# Fitting an antibody to a Nocardia EFTu-like domain

How can one binder satisfy exposed hydrophobic side chains, charges of both signs and the polar backbone of nearby loops? This site on a translation elongation factor EFTu-like domain-containing protein from Nocardia presents them all. Every structure and effect here is computed by a prediction model, and real binding may differ.

Target sequence: MTEVNFTVTDVFDIQTRDGLLVAGQLVSGEITAGDVLRNATTGKPVTVLGVEFHSSREPGRFTLIIDRRDHAHIQVGQHLEGPR

Starting antibody Fv: VH: QVQLQESGAGLVKPSETLSLTCGVAGGSISGFTWSWIRQPPGKGLEWIGEIFSDGDTNYNPSLKSRVTISVDTSKSQFSLKLSSVTAADTAVYYCARVLFISESLVLFVYWGQGTLVTVSS VL: DIQMTQSPSILSASVGDRVTITCRASQSTNNPVAWYQQKPGKAPTLVIYDTTPLKSGVPSRFSGTESGTEFTLTISSLQPDDFATYYCQQYYNGVATFGQGTKLEIK

Predicted complex (target, then binder):
């Protein structure tokens, strides 16, 4: 059993997606739609609505769809962990 | 913060090979996709190609037969070679880091300063 | 391959004007576009991906639209810093394609 550890590298809000796009590096664990991760620094919740993209050409890189209501809980360079 | 810097000869003779390198500082070269983009003086941007972290490449179909992009991880550099150049290849050459947001949204967010290469007989 | 055709090639405008730049794809891809701003002697900088300006560094007066194969960049109240050349860009089937550019210059 491996806890999620995900490092945020980019955050985008674009109209054609169902949520906030959060690109980053999955360091450990597996991310599943419906997971509620937390900001490792602040403890604030981050709800994963889905996985937009997983690059086979850049191992470990994912683009997540995050609930827009959690936008203030995420900054580039921060780590997301969980779920609890 | 990732910083990119192009280098190489600024003058190349017709029919010879244009050769440039891009130094990557302030971040890892491994695990990312890198690109070359050029701009003839007074003209628009033309994408040349990209190299993925696994070494695979995509090239502009109009240039594909003359283009090679490669990575040297030990020097933290990636390179462009463009063979059989003519005056039409005179341009400012930029290196850039590619950012895949999705399969269909690809951005060039970090650019070098650009270097002019002149092809002159 | 996708061709991206921008219009106009040159646009003369005054500070305070509302301006719109159009980019048309040669075929429908359902892919979004990005817009870049380039000032003389500098590398391009990303200003819009799809229809939304970047969170930081890009004023909210910048916006984009898309409809079918037609994409627009609008600046709602032109400022002195906005005089530059603008490029649209799409990525389709492993190929990045830029429009030919629109030079926005002072009238």
């Amino acid at each position: 059993m491996t806890e999620v550890n995900f490092t945020v590298t980019d955050v985008f809000d674009i109209q054609t997606r169902d949520g906030l796009l959060v690109a980053g590096q999955l360091v450990s664990g597996e991310i599943t739609a419906g997971d509620v991760l937390r900001n490792a620094t602040t403890g604030k919740p981050v709800t994963v609505l889905g996985v937009e993209f997983h690059s086979s050409r850049e191992p470990g890189r994912f683009t997540l769809i995050i609930d827009r209501r959690d936008h203030a809980h995420i900054q580039v360079g921060q780590h997301l962990e969980g779920p609890r | 913060q990732v910083q990119l810097q192009e280098s190489g000869a600024g003058l190349v003779k017709p029919s010879e090979t244009l050769s440039l390198t891009c130094g990557v500082a302030g971040g890892s070269i491994s695990g990312f996709t890198w690109s070359w983009i050029r701009q003839p003086p007074g003209k628009g941007l033309e994408w040349i190609g990209e190299i993925f972290s696994d070494g695979d490449t995509n090239y502009n179909p109009s240039l594909k037969s003359r283009v090679t992009i490669s990575v040297d991880t030990s020097k933290s550099q990636f390179s462009l070679k463009l063979s059989s150049v003519t005056a039409a290849d005179t341009a400012v050459y930029y290196c850039a880091r590619v950012l895949f947001i999705s399969e269909s949204l690809v951005l060039f967010v970090y650019w070098g300063q650009g270097t002019l290469v002149t092809v002159s007989s | 391959d996708i061709q991206m055709t921008q219009s106009p090639s040159i646009l003369s405008a005054s500070v305070g004007d509302r301006v719109t730049i159009t980019c048309r794809a040669s075929q429908s891809t359902n892919n979004p576009v990005a817009w870049y701003q380039q000032k003389p002697g500098k590398a391009p900088t990303l200003v819009i991906y799809d229809t939304t300006p970047l969170k930081s560094g890009v004023p909210s007066r910048f916006s984009g639209t898309e409809s079918g194969t037609e994409f627009t960049l609008t600046i709602s109240s032109l400022q002195p810093d906005d005089f530059a050349t603008y490029y649209c860009q799409q990525y389709y089937n492993g190929v990045a394609t830029f429009g030919q550019g629109t030079k926005l210059e002072i009238k």

Binder residues are marked HC (heavy chain) or LC (light chain) and numbered sequentially along each chain; unmarked residues belong to the target. Each design is built on, and compared with, the best design so far.

## HC F32→Y + HC F100→Y

HC F32 in CDR-H1 grazes E58 and R61, and HC F100 in CDR-H3 grazes F53, E58 and T63. What does adding a hydroxyl to each do?

The pair is predicted to be tolerated, but is not kept. Both tyrosines remain in only marginal contact.

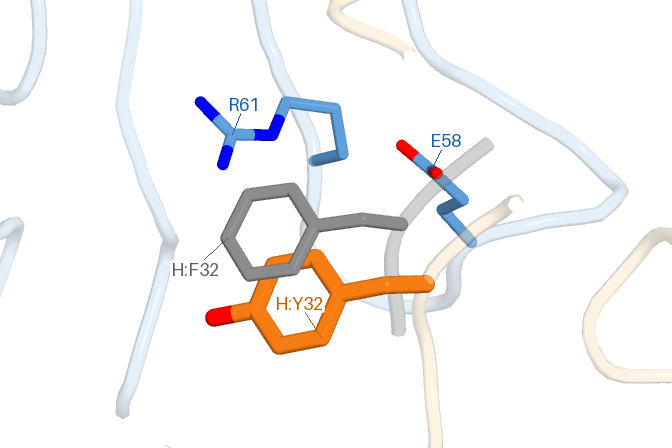
HC F32→Y near E58 and R61, with the old side chain gray, the new one orange and target residues blue. Dashes in these pictures mark polar contacts in a single prediction; the text counts only contacts that most of the models share.

## LC T52→A

In CDR-L2, LC T52 brushes I14 and Q15. What follows from trimming it to alanine?

Predicted binding hardly changes, so threonine stays. Alanine settles against T16, perhaps trading one minor contact for another.

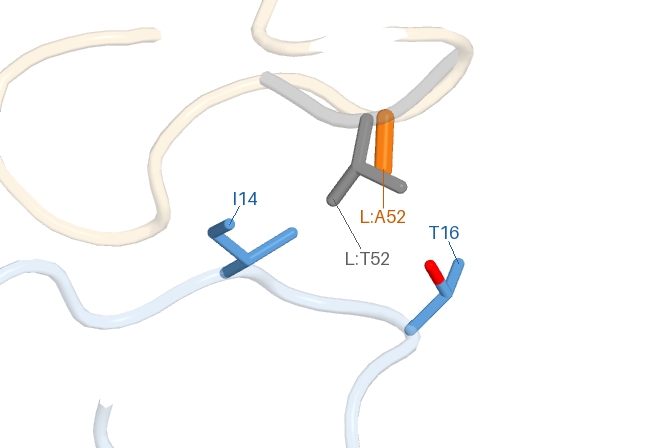
LC T52→A near I14 and T16, with the old binder overlaid on the new pose.

## HC S53→I

HC S53 in CDR-H2 hydrogen-bonds to the backbone of R57. How does isoleucine compare?

The predicted effect is neutral, and serine remains. Isoleucine rests against P59, which may offset the lost bond.

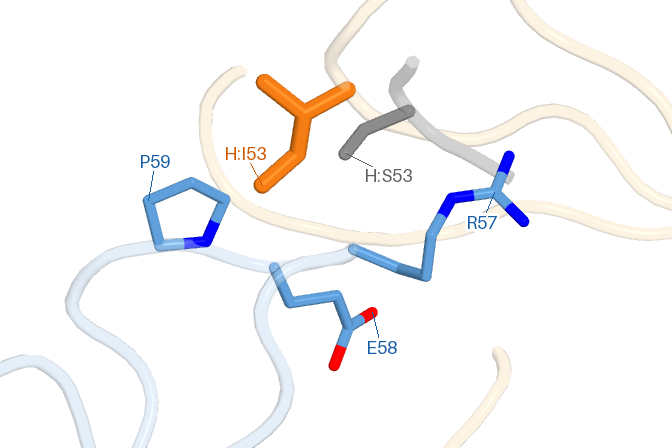
HC S53→I beside R57, E58 and P59.

## HC I101→Y

HC I101 in CDR-H3 lies against F12. What happens with tyrosine there?

This is predicted to impair binding and is dropped. No reliable placement emerges, so crowding by the larger ring is only a guess.

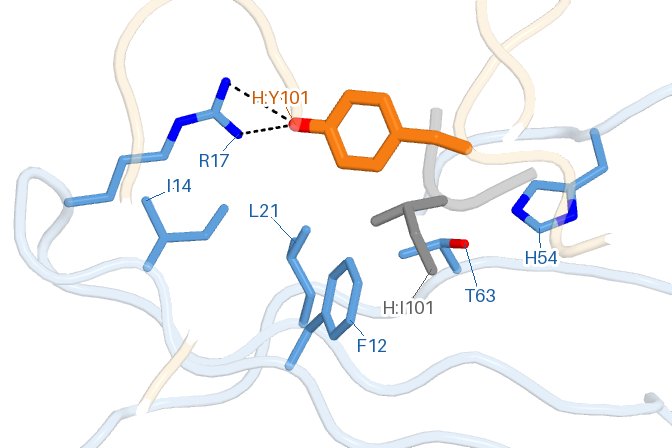
HC I101→Y amid F12, I14, R17, L21, H54 and T63.

## HC F100→R

HC F100 only skims F53, E58 and T63. What does arginine's positive charge change?

It is predicted to be tolerated, without gain, and is not adopted. Arginine contacts F53 and forms a salt bridge with E58, possibly just repaying the cost of shedding water.

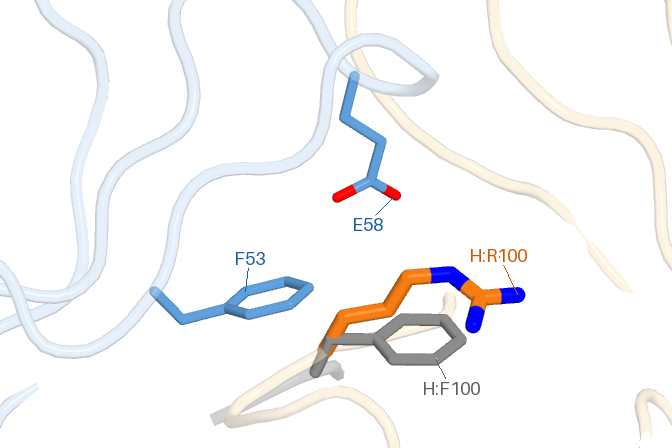
HC F100→R beside F53 and E58.

## HC D56→S

HC D56 in CDR-H2 forms a salt bridge with R57. How does a small, neutral serine fare?

It is predicted to strengthen binding greatly and is carried forward. Serine hydrogen-bonds to R57, as do the backbones of HC D54 and HC T57, and HC D54 also nestles against it. The smaller residue probably lets the whole loop close around the arginine, outweighing the charge pair.

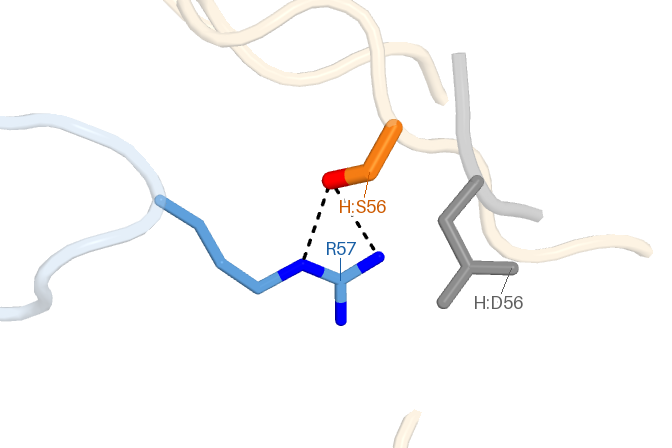
HC D56→S beside R57.

## HC G31→Y

HC G31 in CDR-H1 scarcely reaches Q25, E58 and R61. What comes of giving it an aromatic side chain?

Predicted binding is about the same, so glycine stays. Tyrosine leans on Q25, a contact that apparently adds little.

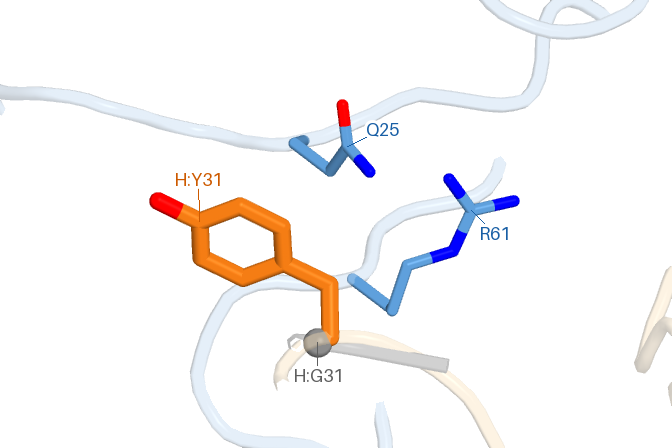
HC G31→Y near Q25 and R61.

## HC S53→N

HC S53 now bonds to the R57 backbone through both its hydroxyl and its own backbone. What does asparagine do?

The predicted effect is strongly negative, and the substitution is discarded. Asparagine merely brushes R57 and P59, while HC D54 and HC T57 lose their hold on R57. The closer-fitting loop may be more sensitive here than when it accepted isoleucine.

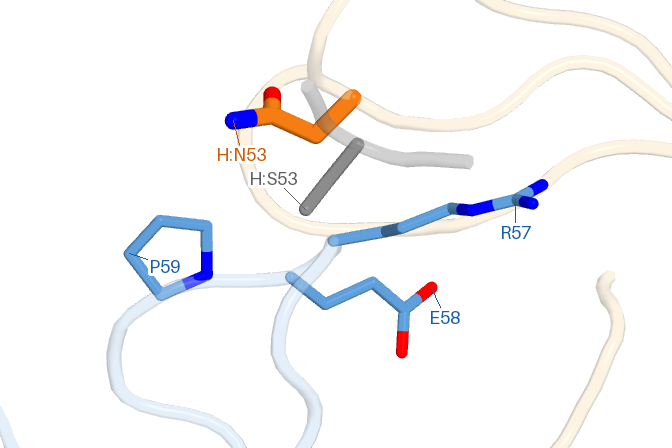
HC S53→N beside R57, E58 and P59.

## HC N58→V + HC L99→Y

HC N58 in CDR-H2 hydrogen-bonds to R57, and HC L99 in CDR-H3 contacts D10 and F12. What if they become valine and tyrosine?

Together they are predicted to weaken binding sharply, and neither is kept. Tyrosine bonds to D10 but leaves F12, and valine hardly touches R57. The binder shifts, losing backbone bonds to R57 and T63; either substitution could be responsible.

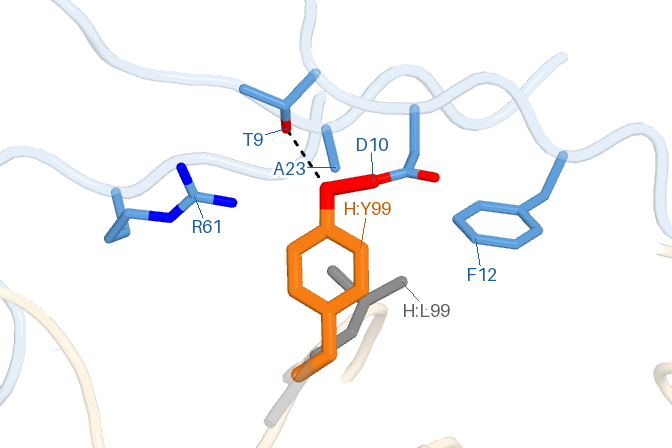
HC L99→Y among T9, D10, F12, A23 and R61.

## HC F100→L

HC F100 now presses against F53 and E58, with its backbone bonded to T63. How does leucine serve?

It is predicted to be damaging, so phenylalanine stays. Leucine still meets F53 and E58, and HC R97 gains a salt bridge with D10, but HC I101 loses its backbone bond to T63. An aromatic ring may help position the neighboring backbone.

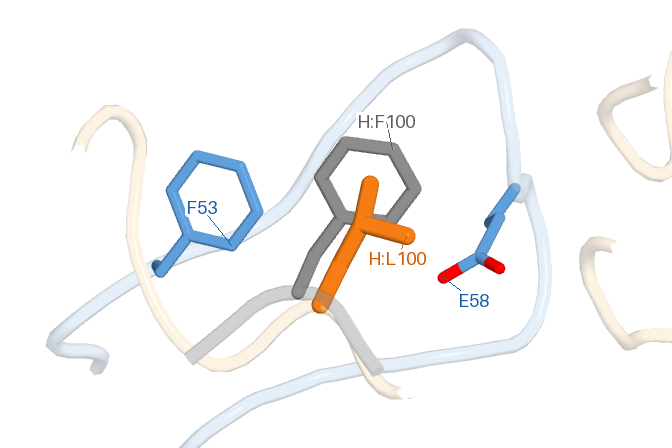
HC F100→L beside F53 and E58.

## HC S53→A + HC I101→L

HC S53 bonds to the R57 backbone, while HC I101 touches F12 and bonds through its backbone to T63. What results from alanine and leucine?

The pair is predicted to improve binding and gives the best design so far. Alanine keeps the backbone bond to R57 and contacts E58; leucine preserves both of isoleucine's interactions. LC D50 gains a hydrogen bond to T16, while HC T57 loses its bond to R57. A better fit is plausible, but neither substitution can be credited alone.

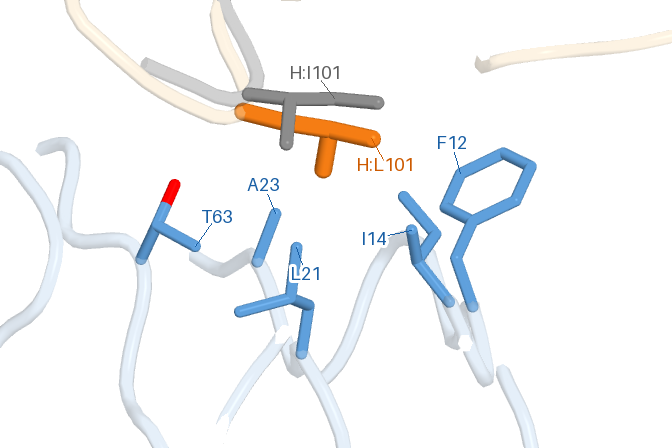
HC I101→L among F12, I14, L21, A23 and T63.

## HC F100→R + HC E103→R

Both CDR-H3 residues lie against F53, and HC F100 also meets E58 and T63. What happens when both become arginine?

The predicted effect is negative, and the pair is dropped. Contact with F53 largely disappears and HC L107 leaves F12, although HC T57 regains its bond to R57. Poorer coverage of the target's aromatic rings may explain it.

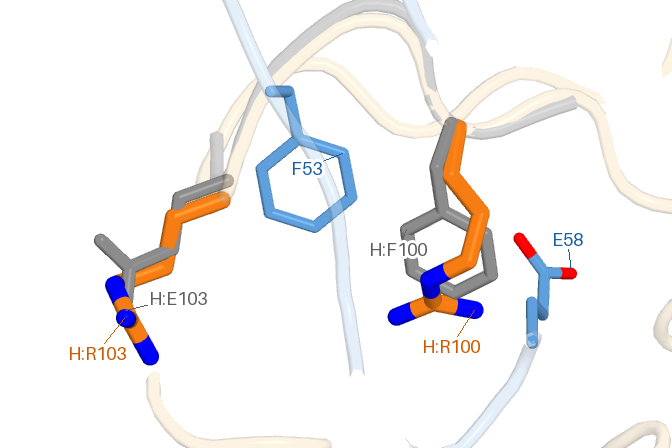
HC F100→R + HC E103→R near F53 and E58.

## HC L101→I + LC T52→K

HC L101 engages F12 and T63, while LC T52 skims I14, Q15 and T16. What does restoring isoleucine alongside a new lysine do?

The combination is predicted to impair binding severely and is not kept. Isoleucine retains F12 but loses the backbone bond to T63. Lysine meets T16, LC K55 reaches D13 and HC R97 pairs with D10. The lost bond may matter, but lysine's share is unresolved.

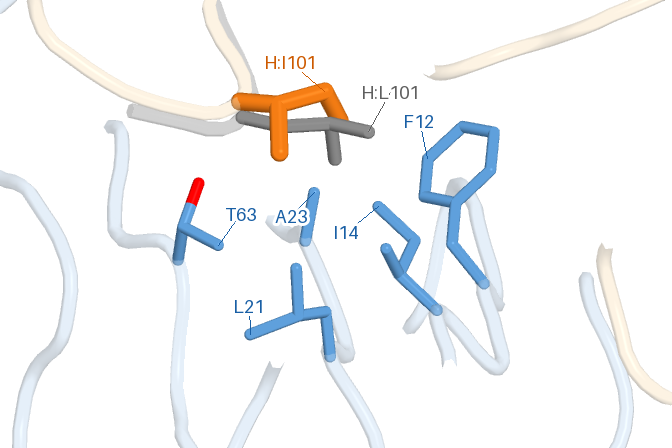
HC L101→I among F12, I14, L21, A23 and T63.

## HC F100→R + HC S102→W

HC F100 contacts F53, E58 and T63, and its neighbor HC S102 touches E52. How do arginine and tryptophan fare?

They are predicted to weaken binding and are set aside. Tryptophan spreads across I14, R17, L21 and F53, but arginine keeps only E58. HC E103 leaves F53, HC L107 leaves F12 and LC D50 loses its bond to T16, suggesting that new contacts come at the expense of established ones.

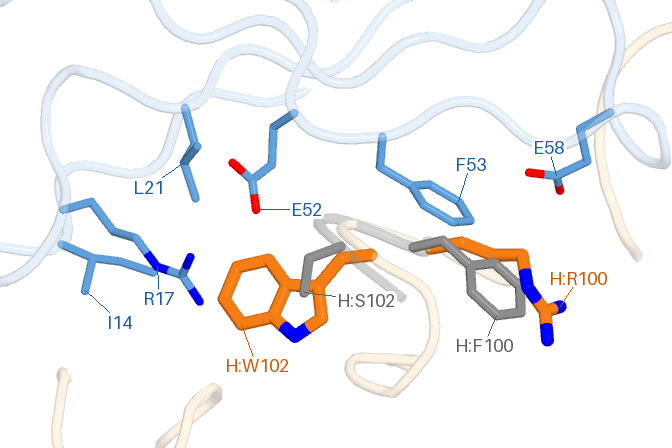
HC F100→R + HC S102→W amid I14, R17, L21, E52, F53 and E58.

## HC D54→W

HC D54 in CDR-H2 sits against R57, their backbones hydrogen-bonded. What is the effect of tryptophan?

It is predicted to be highly damaging, so aspartate stays. The complex cannot be modelled with confidence, leaving no contacts to explain why.

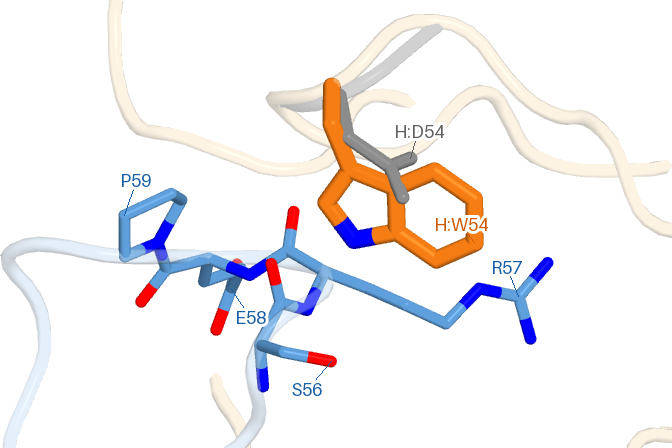
HC D54→W near target S56, R57, E58 and P59, with the variant overlaid on the earlier pose.

## HC T57→V + HC S102→W

HC T57 in CDR-H2 grazes R57, and HC S102 rests on E52. What do valine and tryptophan do together?

Their predicted effect is strongly negative, and neither is retained. Valine stays marginal, while tryptophan bonds to E52 and the F53 backbone. The binder shifts, gaining contacts with target S55, but HC A53 loses its bond to R57, HC L99 leaves D10 and HC F100 leaves F53. Tryptophan's bulk may be disruptive, though it is never tested alone.

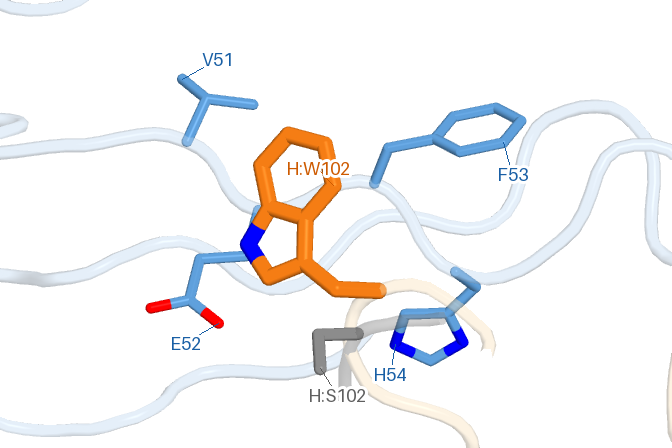
HC S102→W near V51, E52, F53 and H54, with the old binder overlaid on the new pose.

## LC K55→T

LC K55 in CDR-L2 has no consistent partner on the target. What does threonine change?

It is predicted to be tolerated, and is not carried forward. Threonine touches D13 and HC R97 pairs with D10, apparently without net benefit.

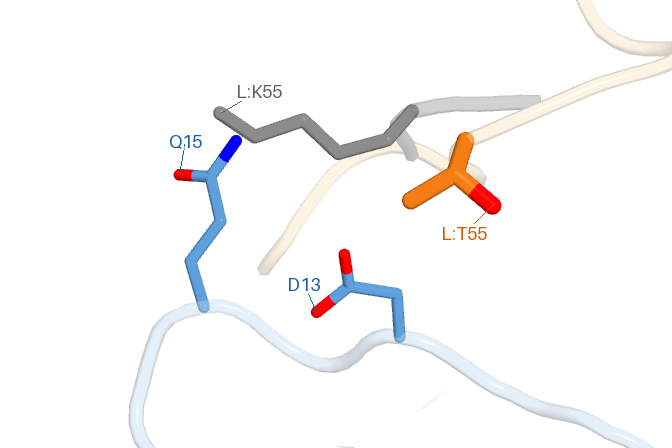
LC K55→T near D13 and Q15.

## LC Y49→I

The framework residue LC Y49 lies against F12 and I14. How does isoleucine compare?

It is predicted to be advantageous and is kept. Isoleucine retains both partners, while HC L107 leaves F12 and LC D50 loses a salt bridge with R17. A compact aliphatic group may suit this hydrophobic patch, but the contacts alone do not explain the gain.

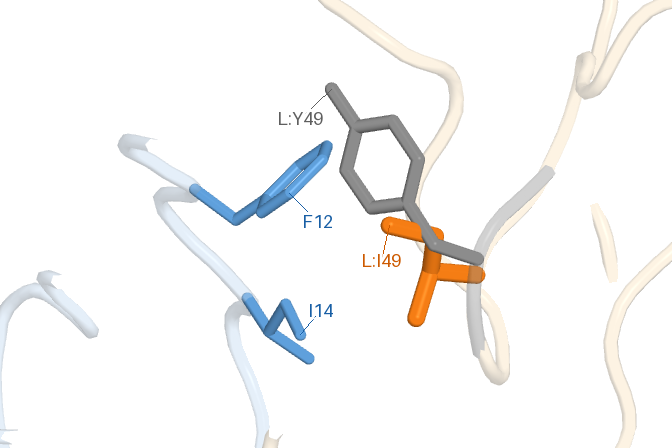
LC Y49→I beside F12 and I14.

## HC S53→A + HC D56→S + HC I101→L + LC Y49→I

The best design overall combines these substitutions. Its interface is confidently modelled, and it is predicted to bind far better than the start.

Final sequence: VH: QVQLQESGAGLVKPSETLSLTCGVAGGSISGFTWSWIRQPPGKGLEWIGEIFADGSTNYNPSLKSRVTISVDTSKSQFSLKLSSVTAADTAVYYCARVLFLSESLVLFVYWGQGTLVTVSS VL: DIQMTQSPSILSASVGDRVTITCRASQSTNNPVAWYQQKPGKAPTLVIIDTTPLKSGVPSRFSGTESGTEFTLTISSLQPDDFATYYCQQYYNGVATFGQGTKLEIK

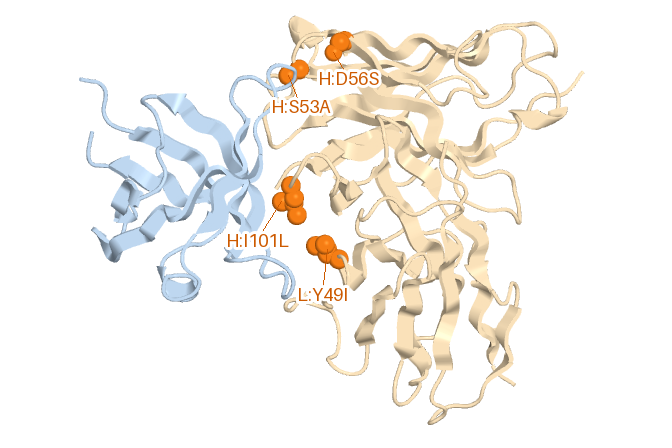
The final complex, with the target pale blue, the binder pale orange and side chains that differ from the start as orange spheres.

What does this target want from a binder? The predictions favor close hydrogen bonding around R57 and E58. Serine at HC 56, asparagine at HC 58 and the CDR-H2 backbone hold R57, with aromatic HC F52 alongside, while HC T33 bonds to E58. A small residue at HC 53 suits this arrangement.

Across the strands, they favor leucines at HC 99 and HC 101 against F12, phenylalanine at HC 100 against F53, and CDR-H3 backbone bonds to T63. Aliphatic LC I49 and LC L54 complete the cover over F12.

They disfavor aspartate at HC 56, asparagine at HC 53, leucine at HC 100, bulky aromatics at HC 54 or HC 101, and combinations that shift the binder. An added salt bridge or larger side chain is no sure route to stronger predicted binding, especially if backbone hydrogen bonds are lost.